# Side-chain replacements in a nanobody against an SHSP domain protein

The target is an SHSP domain-containing protein from Methanosarcinaceae.

Target sequence: MYHDDKHERLTIEVELPDVMDEHITLIMHENSFYIKAFSETVEYMGSYFLDGPVDPEKTVAVNNNGMLTITVPYKEGFACARFVPID

Starting nanobody (VHH), numbered sequentially along the chain: QVQLVETGGGLVQPGGSLRLSCTASGFTISSGSMNWVRQAPGKGLEWLSGIAGSIDILSYADSVKGRFTISRDNAKNTLYLQMNSLQPDDTAVYFCARADSTGPVFNPDRYDYWGQGTQVTVSS

A model of the two together, with the target as the first chain:
Amino acid sequence: MYHDDKHERLTIEVELPDVMDEHITLIMHENSFYIKAFSETVEYMGSYFLDGPVDPEKTVAVNNNGMLTITVPYKEGFACARFVPID
Amino acid sequence: QVQLVETGGGLVQPGGSLRLSCTASGFTISSGSMNWVRQAPGKGLEWLSGIAGSIDILSYADSVKGRFTISRDNAKNTLYLQMNSLQPDDTAVYFCARADSTGPVFNPDRYDYWGQGTQVTVSS
């Protein structure tokens, strides 16, 4: 373990105006995520790397007024690296 | 010649608000991941928030979620951090930094450009 912060979470927000919940696909992996989202006028697609690993099984995603909020903890036992001061 | 310049720091009372700006020259801020990082006195660097991707993927550390808001103005080549409900433990030097990535990056080892920092002090 490189960090002792077992409760640290990552929050990711994606603006998806006018996209209904049933038109969002979110797939989480330990070090990446995929979003597909569409409306009548637009389509959003992308895969993005994460400095992980995160725990995909504990991901929560909520769409509030066209803001998709994804909250995911880091994988237990694989804490985020601690940054050190630069002199 | 790449440069990042932070402004907007200062002294504020607990519960107050500040808006930090980071103006970039020599590159386009939409070309990579832009991040805010702080260093409190005697502490290590703490990643706070990032913005990346063509559809603006925002990310926040748990310590600032709900209080801080990241945004960018691509026409002004400027990154912002709106800081609300500031408390004394938010006292730090705040840096903006860039990574060459289309997705979120919160490990400073991957940041290729840094600003010089701006001091934020929250005190009565």

All structures here were predicted, and every binding outcome came from scoring those models, not from measurement.

## CDR2 at the target's strands, CDR3 near Tyr48 and Asp51

Step 1 made Leu58His/Asn107Phe in the nanobody. In CDR2, Leu58 lay against target Glu13 and shared a backbone hydrogen bond with it; in CDR3, Asn107's backbone bonded to target Asp51. The pair underperformed the start in silico. No reliable pose emerged, and neither replacement could be blamed individually.

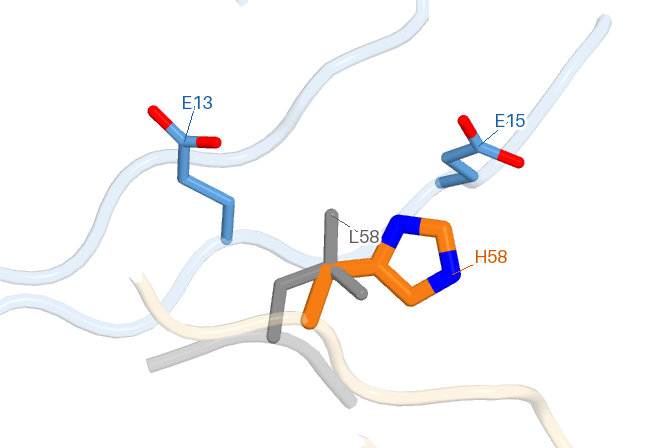
Leu58His near target Glu13 and Glu15, with the old side chain gray, the new one orange and target residues blue. Each close-up shows one of several predicted models, with close polar atoms joined by dashes; the discussion ignores those that don't recur across predictions.

Step 2 tried Thr102Gly, removing a CDR3 side chain that grazed target Tyr48. The modelled interaction got weaker than in the starting design. The binder's placement was uncertain, so contacts offered no explanation.

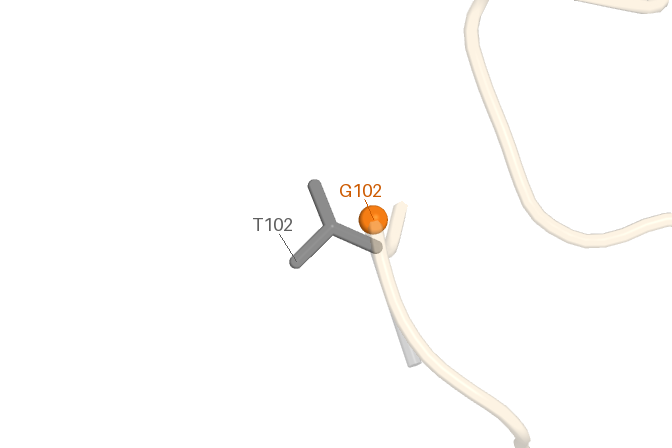
Thr102Gly, with no target residue close enough to draw.

In step 3, Ile55Arg replaced a CDR2 residue resting on target Val14 and Tyr44. It was inferior to the start by the score. There was no dependable structure, but a long, charged side chain may suit that largely nonpolar patch poorly.

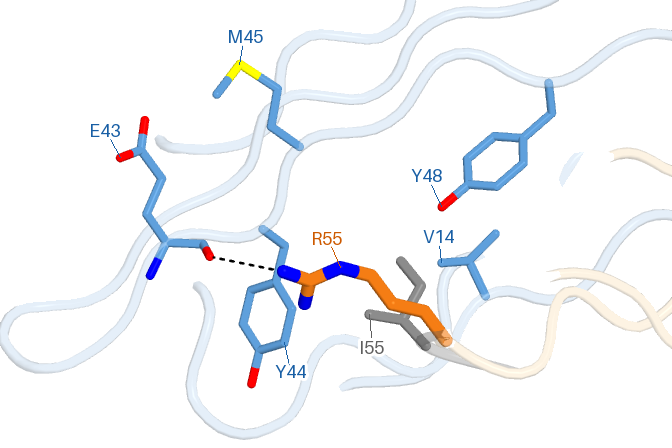
Ile55Arg among target Val14, Glu43, Tyr44, Met45 and Tyr48.

Step 4 was Asp56Gly, at a CDR2 position that only brushed target Glu13, Val14 and Glu15. It scored about level with the start, which remained the running best. Gly56 still skimmed Glu13, while binder Pro104 gained contact with target Tyr48 and binder Phe106 lost target Tyr74. The aspartate appeared dispensable.

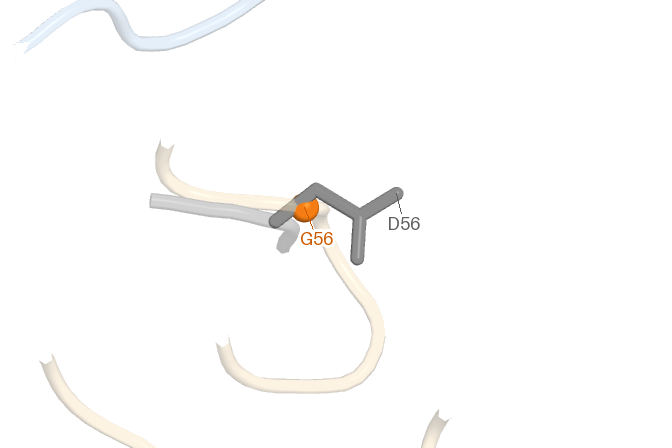
Asp56Gly, with no target residue within drawing distance.

Step 5 introduced Ile57Thr/Ser59Thr in CDR2, where Ile57 leaned on target Tyr48 and Ser59 lightly met target Leu10, Thr11 and Ile12. The variant was expected to be a weaker binder than the start. Its pose was unresolved; a smaller, more polar residue at 57 might cover Tyr48 less well, though that replacement was not tested alone.

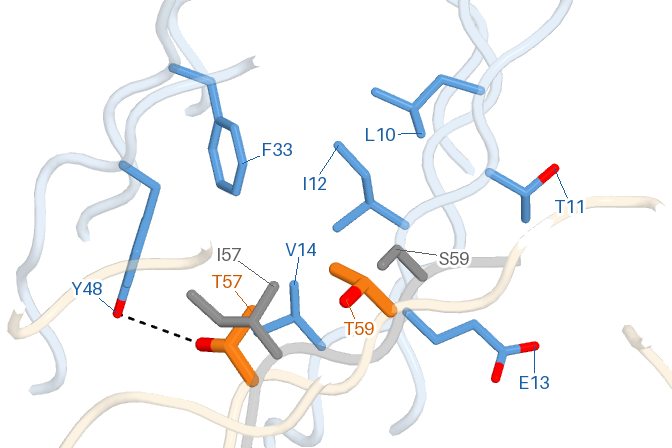
Ile57Thr/Ser59Thr beside target Leu10 through Val14, Phe33 and Tyr48.

Step 6, Asn107Gln, lengthened the residue whose backbone bonded to target Asp51. This was predicted to destabilize the complex relative to the start. No trustworthy pose showed why, but keeping the amide group was apparently insufficient.

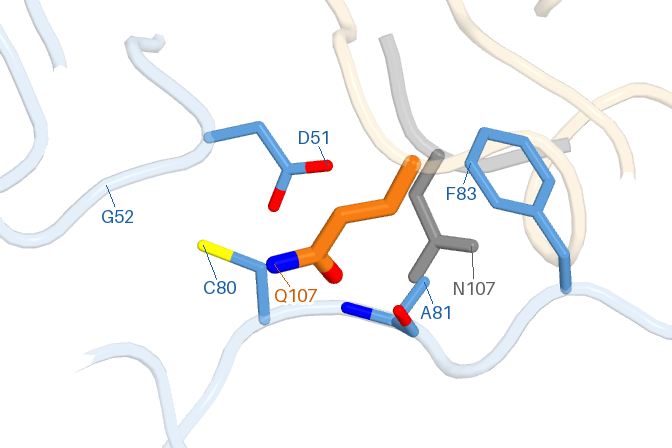
Asn107Gln near target Asp51, Gly52 and Phe83.

Step 7, Asn107Arg, put a positive charge at the same position beside acidic Asp51. It underperformed the start in silico and could not be placed reliably. Together with the glutamine and phenylalanine variants, this suggested that the loop prefers a compact residue at 107.

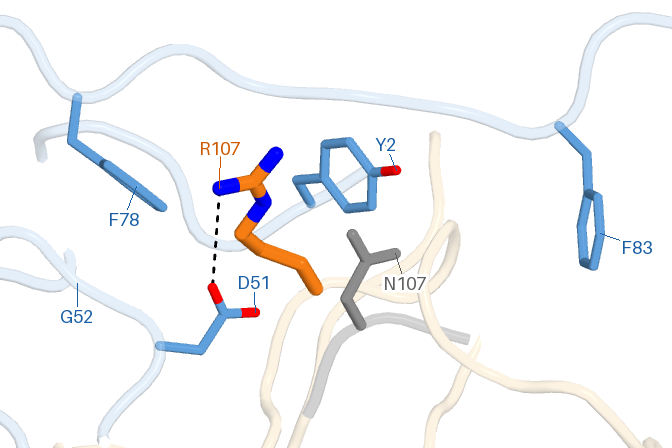
Asn107Arg with target Tyr2, Asp51, Gly52, Phe78 and Phe83.

## The Leu10–Ile12 surface and its neighbours

Step 8 combined Asp56Gly/Ser59Thr/Thr102Gly. All three original residues made only glancing contact with the target: Asp56 along Glu13 to Glu15, Ser59 along Leu10 to Ile12, and Thr102 at Tyr48. The combination outperformed the start in silico and became the running best.

Thr59 now sat against target Ile12, while both glycines stayed marginal. Binder Pro104 again gained Tyr48, and Phe106 lost Tyr74. Threonine suits a strand and adds a methyl group, which plausibly improved the fit to Ile12, although this step could not apportion credit. Each replacement had already appeared in a level or inferior variant, so their effects seemed to depend on the surrounding sequence.

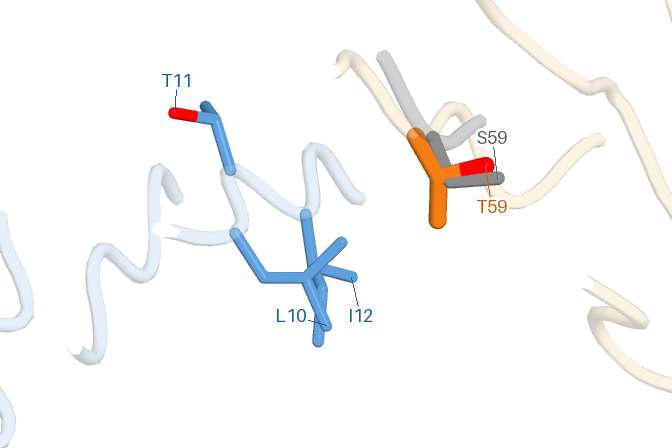
Ser59Thr facing target Leu10, Thr11 and Ile12.

Step 9 added Phe106Gln in CDR3. The phenylalanine contacted target Leu10, Leu50 and Asp51, and its backbone bonded to Asp51. The modelled interaction got stronger, and the replacement was carried forward. Gln106 kept the backbone bond and contact with Asp51 while adding a hydrogen bond to that residue's main chain. Binder Thr59 now reached target Leu10, and binder Ile57 reached target Phe33. A smaller, neutral polar residue probably suited this acidic loop better than an aromatic ring.

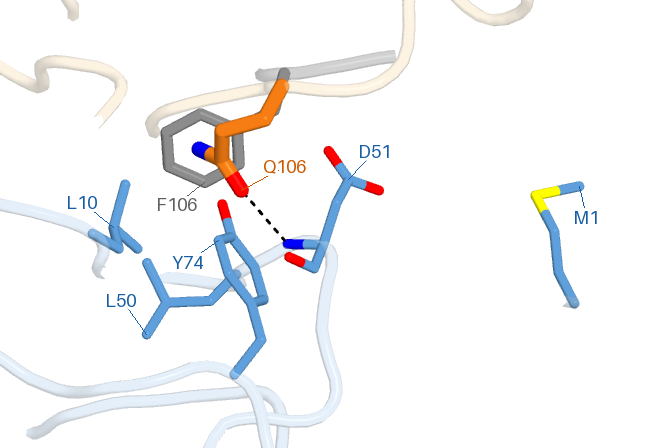
Phe106Gln amid target Leu10, Leu50, Asp51 and Tyr74.

Step 10 tested Ile57Leu/Pro104Phe. Ile57 touched target Val14, Phe33 and Tyr48, and Pro104 in CDR3 shared that tyrosine. The variant was far inferior to the running best by the score. With no credible pose, one can only suspect that reshaping both partners of Tyr48, or losing proline's rigidity, spoiled the fit.

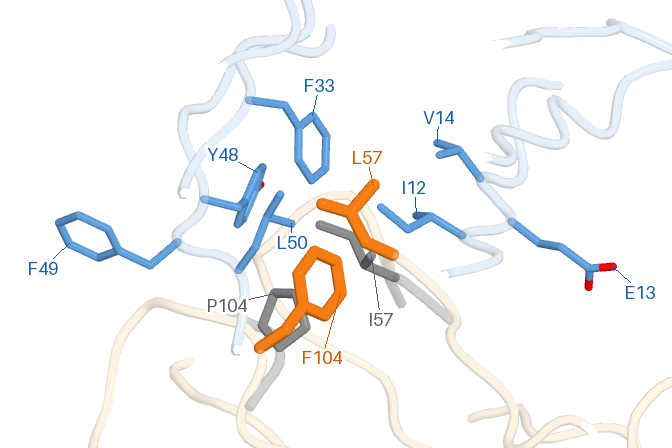
Ile57Leu/Pro104Phe around target Val14, Phe33, Tyr48 and Leu50.

Step 11, Thr59Ser, removed the methyl group from the residue lying on target Leu10 and Ile12. The modelled interaction got weaker, so threonine stayed. Serine merely skimmed the strand, and binder Ile57 lost target Phe33, although Pro104 picked up Phe33 and Leu50. This single replacement isolated the value of Thr59, most likely its fuller contact with the two aliphatic side chains.

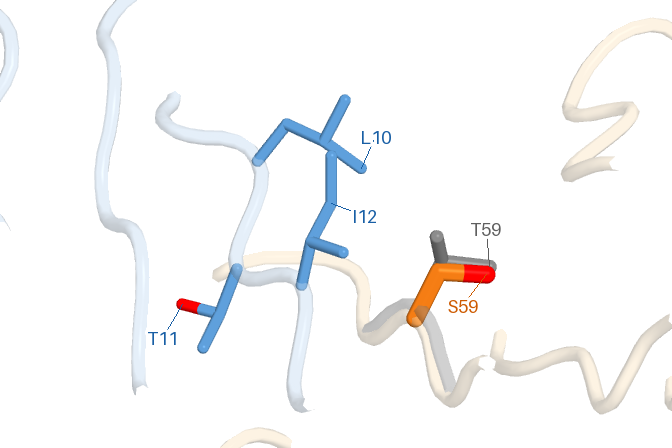
Thr59Ser opposite target Leu10, Thr11 and Ile12.

## The Tyr44–Tyr48 face and the Asp51 loop

Step 12 paired Ile55Gln/Gln106Thr. Ile55 rested on target Tyr44, and Gln106 engaged target Asp51 through both backbone and side chain. The pair was predicted to stabilize the complex and became the running best.

Gln55 retained Tyr44 and added a hydrogen bond to the backbone of target Glu15. Thr106 kept only the backbone bond to Asp51, and binder Ile57 lost target Phe33. Glutamine at 55 may offer a polar tip that isoleucine lacks without arginine's length and charge, but the two replacements were not separated.

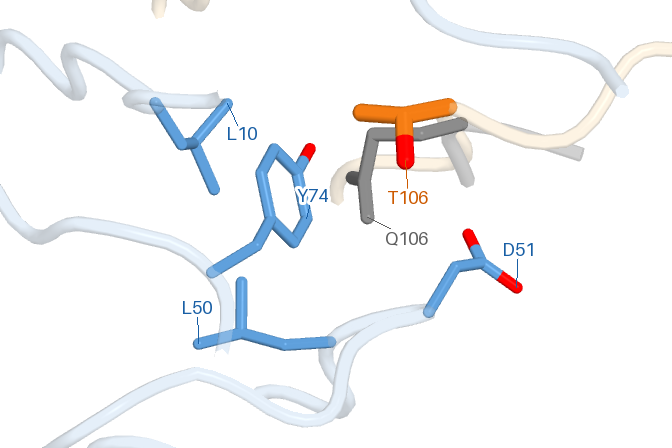
Gln106Thr next to target Leu10, Leu50, Asp51 and Tyr74.

Step 13 changed CDR3 with Gly102Met/Gly103Val/Pro108Val. Both glycines grazed target Tyr48, while Pro108 had no consistent partner. The variant underperformed the running best in silico by a wide margin. It lacked a dependable pose; because glycine and proline strongly shape the backbone, the loop may have lost its preferred conformation.

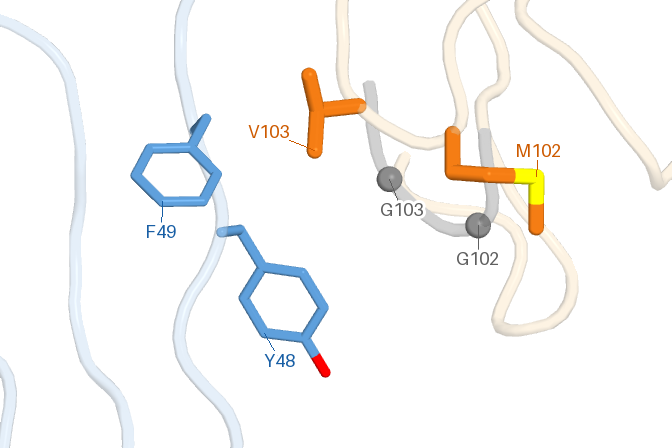
Gly102Met/Gly103Val near target Tyr48 and Phe49.

Step 14 made Thr106Lys/Asp109Trp in the same loop. Thr106 supplied the backbone bond to target Asp51, and Asp109 made no lasting target contact. The result was expected to be a much weaker binder than the running best. Its geometry was uncertain, leaving the cause open, but a positive charge near Asp51 was not enough to carry this pair.

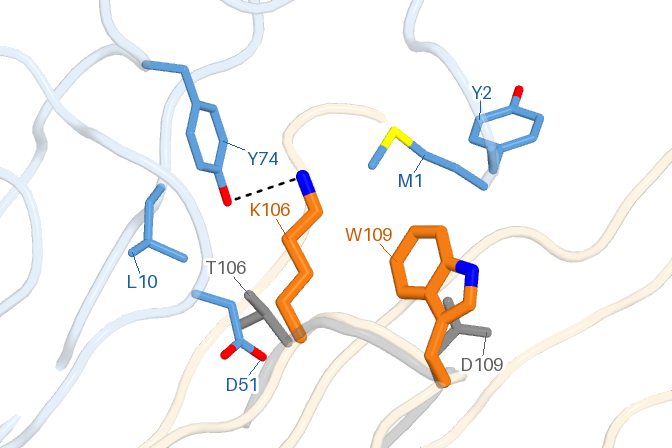
Thr106Lys/Asp109Trp with target Met1, Tyr2, Leu10, Asp51 and Tyr74.

Step 15 was Gln55Ile/Ile57Glu/Pro108Ile. Gln55 engaged target Glu15 and Tyr44, Ile57 lay against target Val14 and Tyr48, and Pro108 had no regular contact. The modelled interaction got far weaker than in the running best, with no convincing pose. A carboxylate in the nonpolar site at 57 was a likely liability, though giving up the Gln55 amide and the proline could also have mattered.

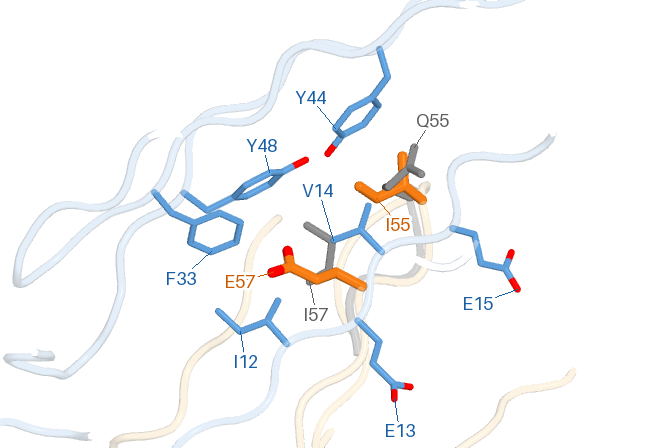
Gln55Ile/Ile57Glu laid onto the earlier design's pose, near target Val14, Glu15, Phe33, Tyr44 and Tyr48.

Step 16 tried Gly56Ser/Ile57Leu/Gly102Tyr. On the target, Gly56 brushed Glu13, Ile57 covered Val14 and Tyr48, and Gly102 grazed Tyr48. The variant was inferior to the running best by the score. Ser56 stayed peripheral, Leu57 kept Tyr48 but traded Val14 for Ile12 and Phe33, and Tyr102 lay on Tyr48 and bonded to the backbone of target Ser47. These added contacts did not explain the outcome, although isoleucine's shape may fit better at 57.

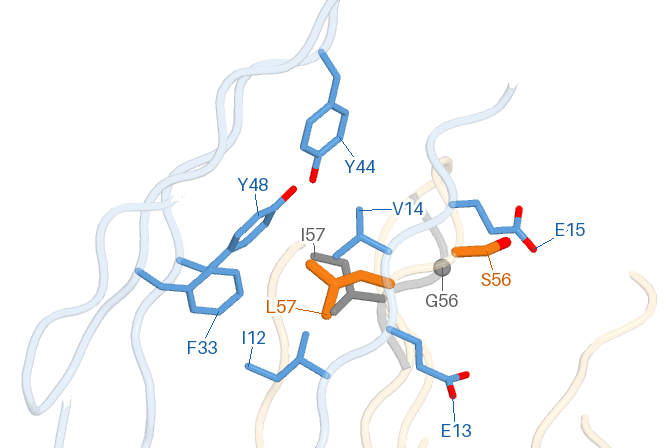
Gly56Ser/Ile57Leu beside target Ile12, Glu13, Val14, Phe33 and Tyr48.

Step 17 introduced Gly56Asn/Thr106Arg/Asp109Tyr. Gly56 skimmed target Glu13, Thr106 held its backbone bond to target Asp51, and Asp109 had no steady partner. The set was predicted to destabilize the complex greatly compared with the running best.

Even so, Asn56 hydrogen-bonded to target Glu15, Arg106 bonded to target Asp51 and Tyr74, and Tyr109 and Pro108 met target Phe83. Binder Thr59, however, lost target Leu10. That loss, or the cost of stripping water from polar groups, might have outweighed the additions; the contacts alone did not account for so large a drop.

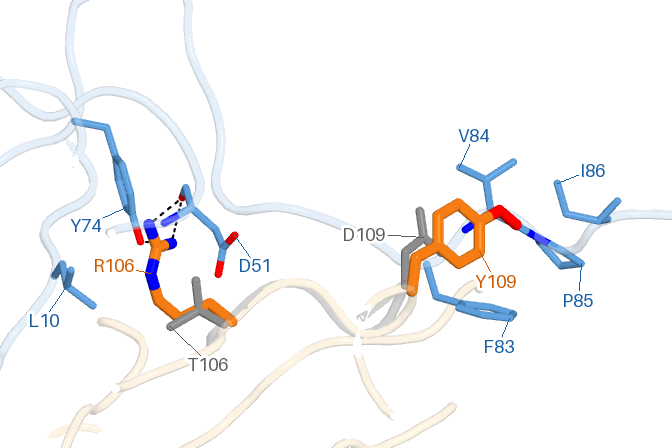
Thr106Arg/Asp109Tyr near target Leu10, Asp51, Tyr74 and Phe83, with the old binder laid onto the new pose.

## The whole interface

The overall best was the step 12 design, carrying Ile55Gln/Asp56Gly/Ser59Thr/Thr102Gly/Phe106Thr. It far outperformed the start in silico, and its interface was predicted with confidence.

Final sequence: QVQLVETGGGLVQPGGSLRLSCTASGFTISSGSMNWVRQAPGKGLEWLSGIAGSQGILTYADSVKGRFTISRDNAKNTLYLQMNSLQPDDTAVYFCARADSGGPVTNPDRYDYWGQGTQVTVSS

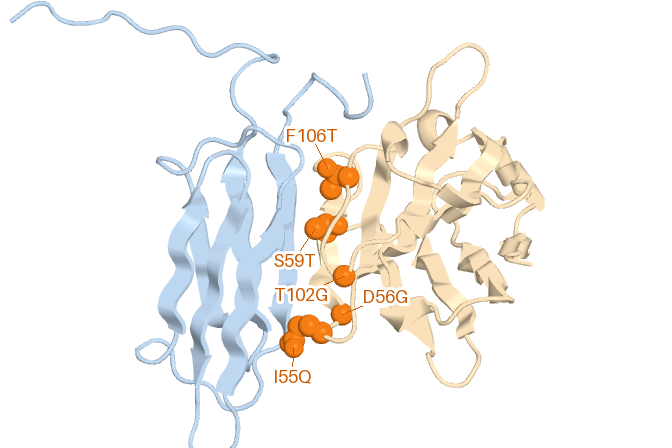
The final complex, with the target pale blue, the binder pale orange and side chains that differ from the start as orange spheres.

The predictions favored a binder that pairs with the target strand running from Arg9 to Glu15. Binder Leu58, Tyr60 and Asp62 made backbone hydrogen bonds to target Glu13, Thr11 and Arg9, respectively. Framework side chains supported this pairing: Asp62 and Lys65 formed salt bridges with Arg9 and Glu13, and Trp47 covered Leu10. These framework positions were never varied.

In CDR2, the models preferred beta-branched side chains at 57 and 59, with isoleucine against target Val14 and Tyr48 and threonine against Leu10 and Ile12. Neutral Gln55 accompanied them at Tyr44 and Glu15. In CDR3, the favored arrangement placed Pro104 on target Tyr48 and surrounded target Asp51 with a modest, uncharged polar residue at 106, compact Asn107 and a salt bridge from Arg110.

The predictions argued against arginine at 55, serine at 59 and larger residues at 107. On the less direct evidence of combined replacements, they also disfavored exchanging Ile57, putting long cationic residues at 106 or aromatics at 109, and replacing the CDR3 glycines and prolines of the best design.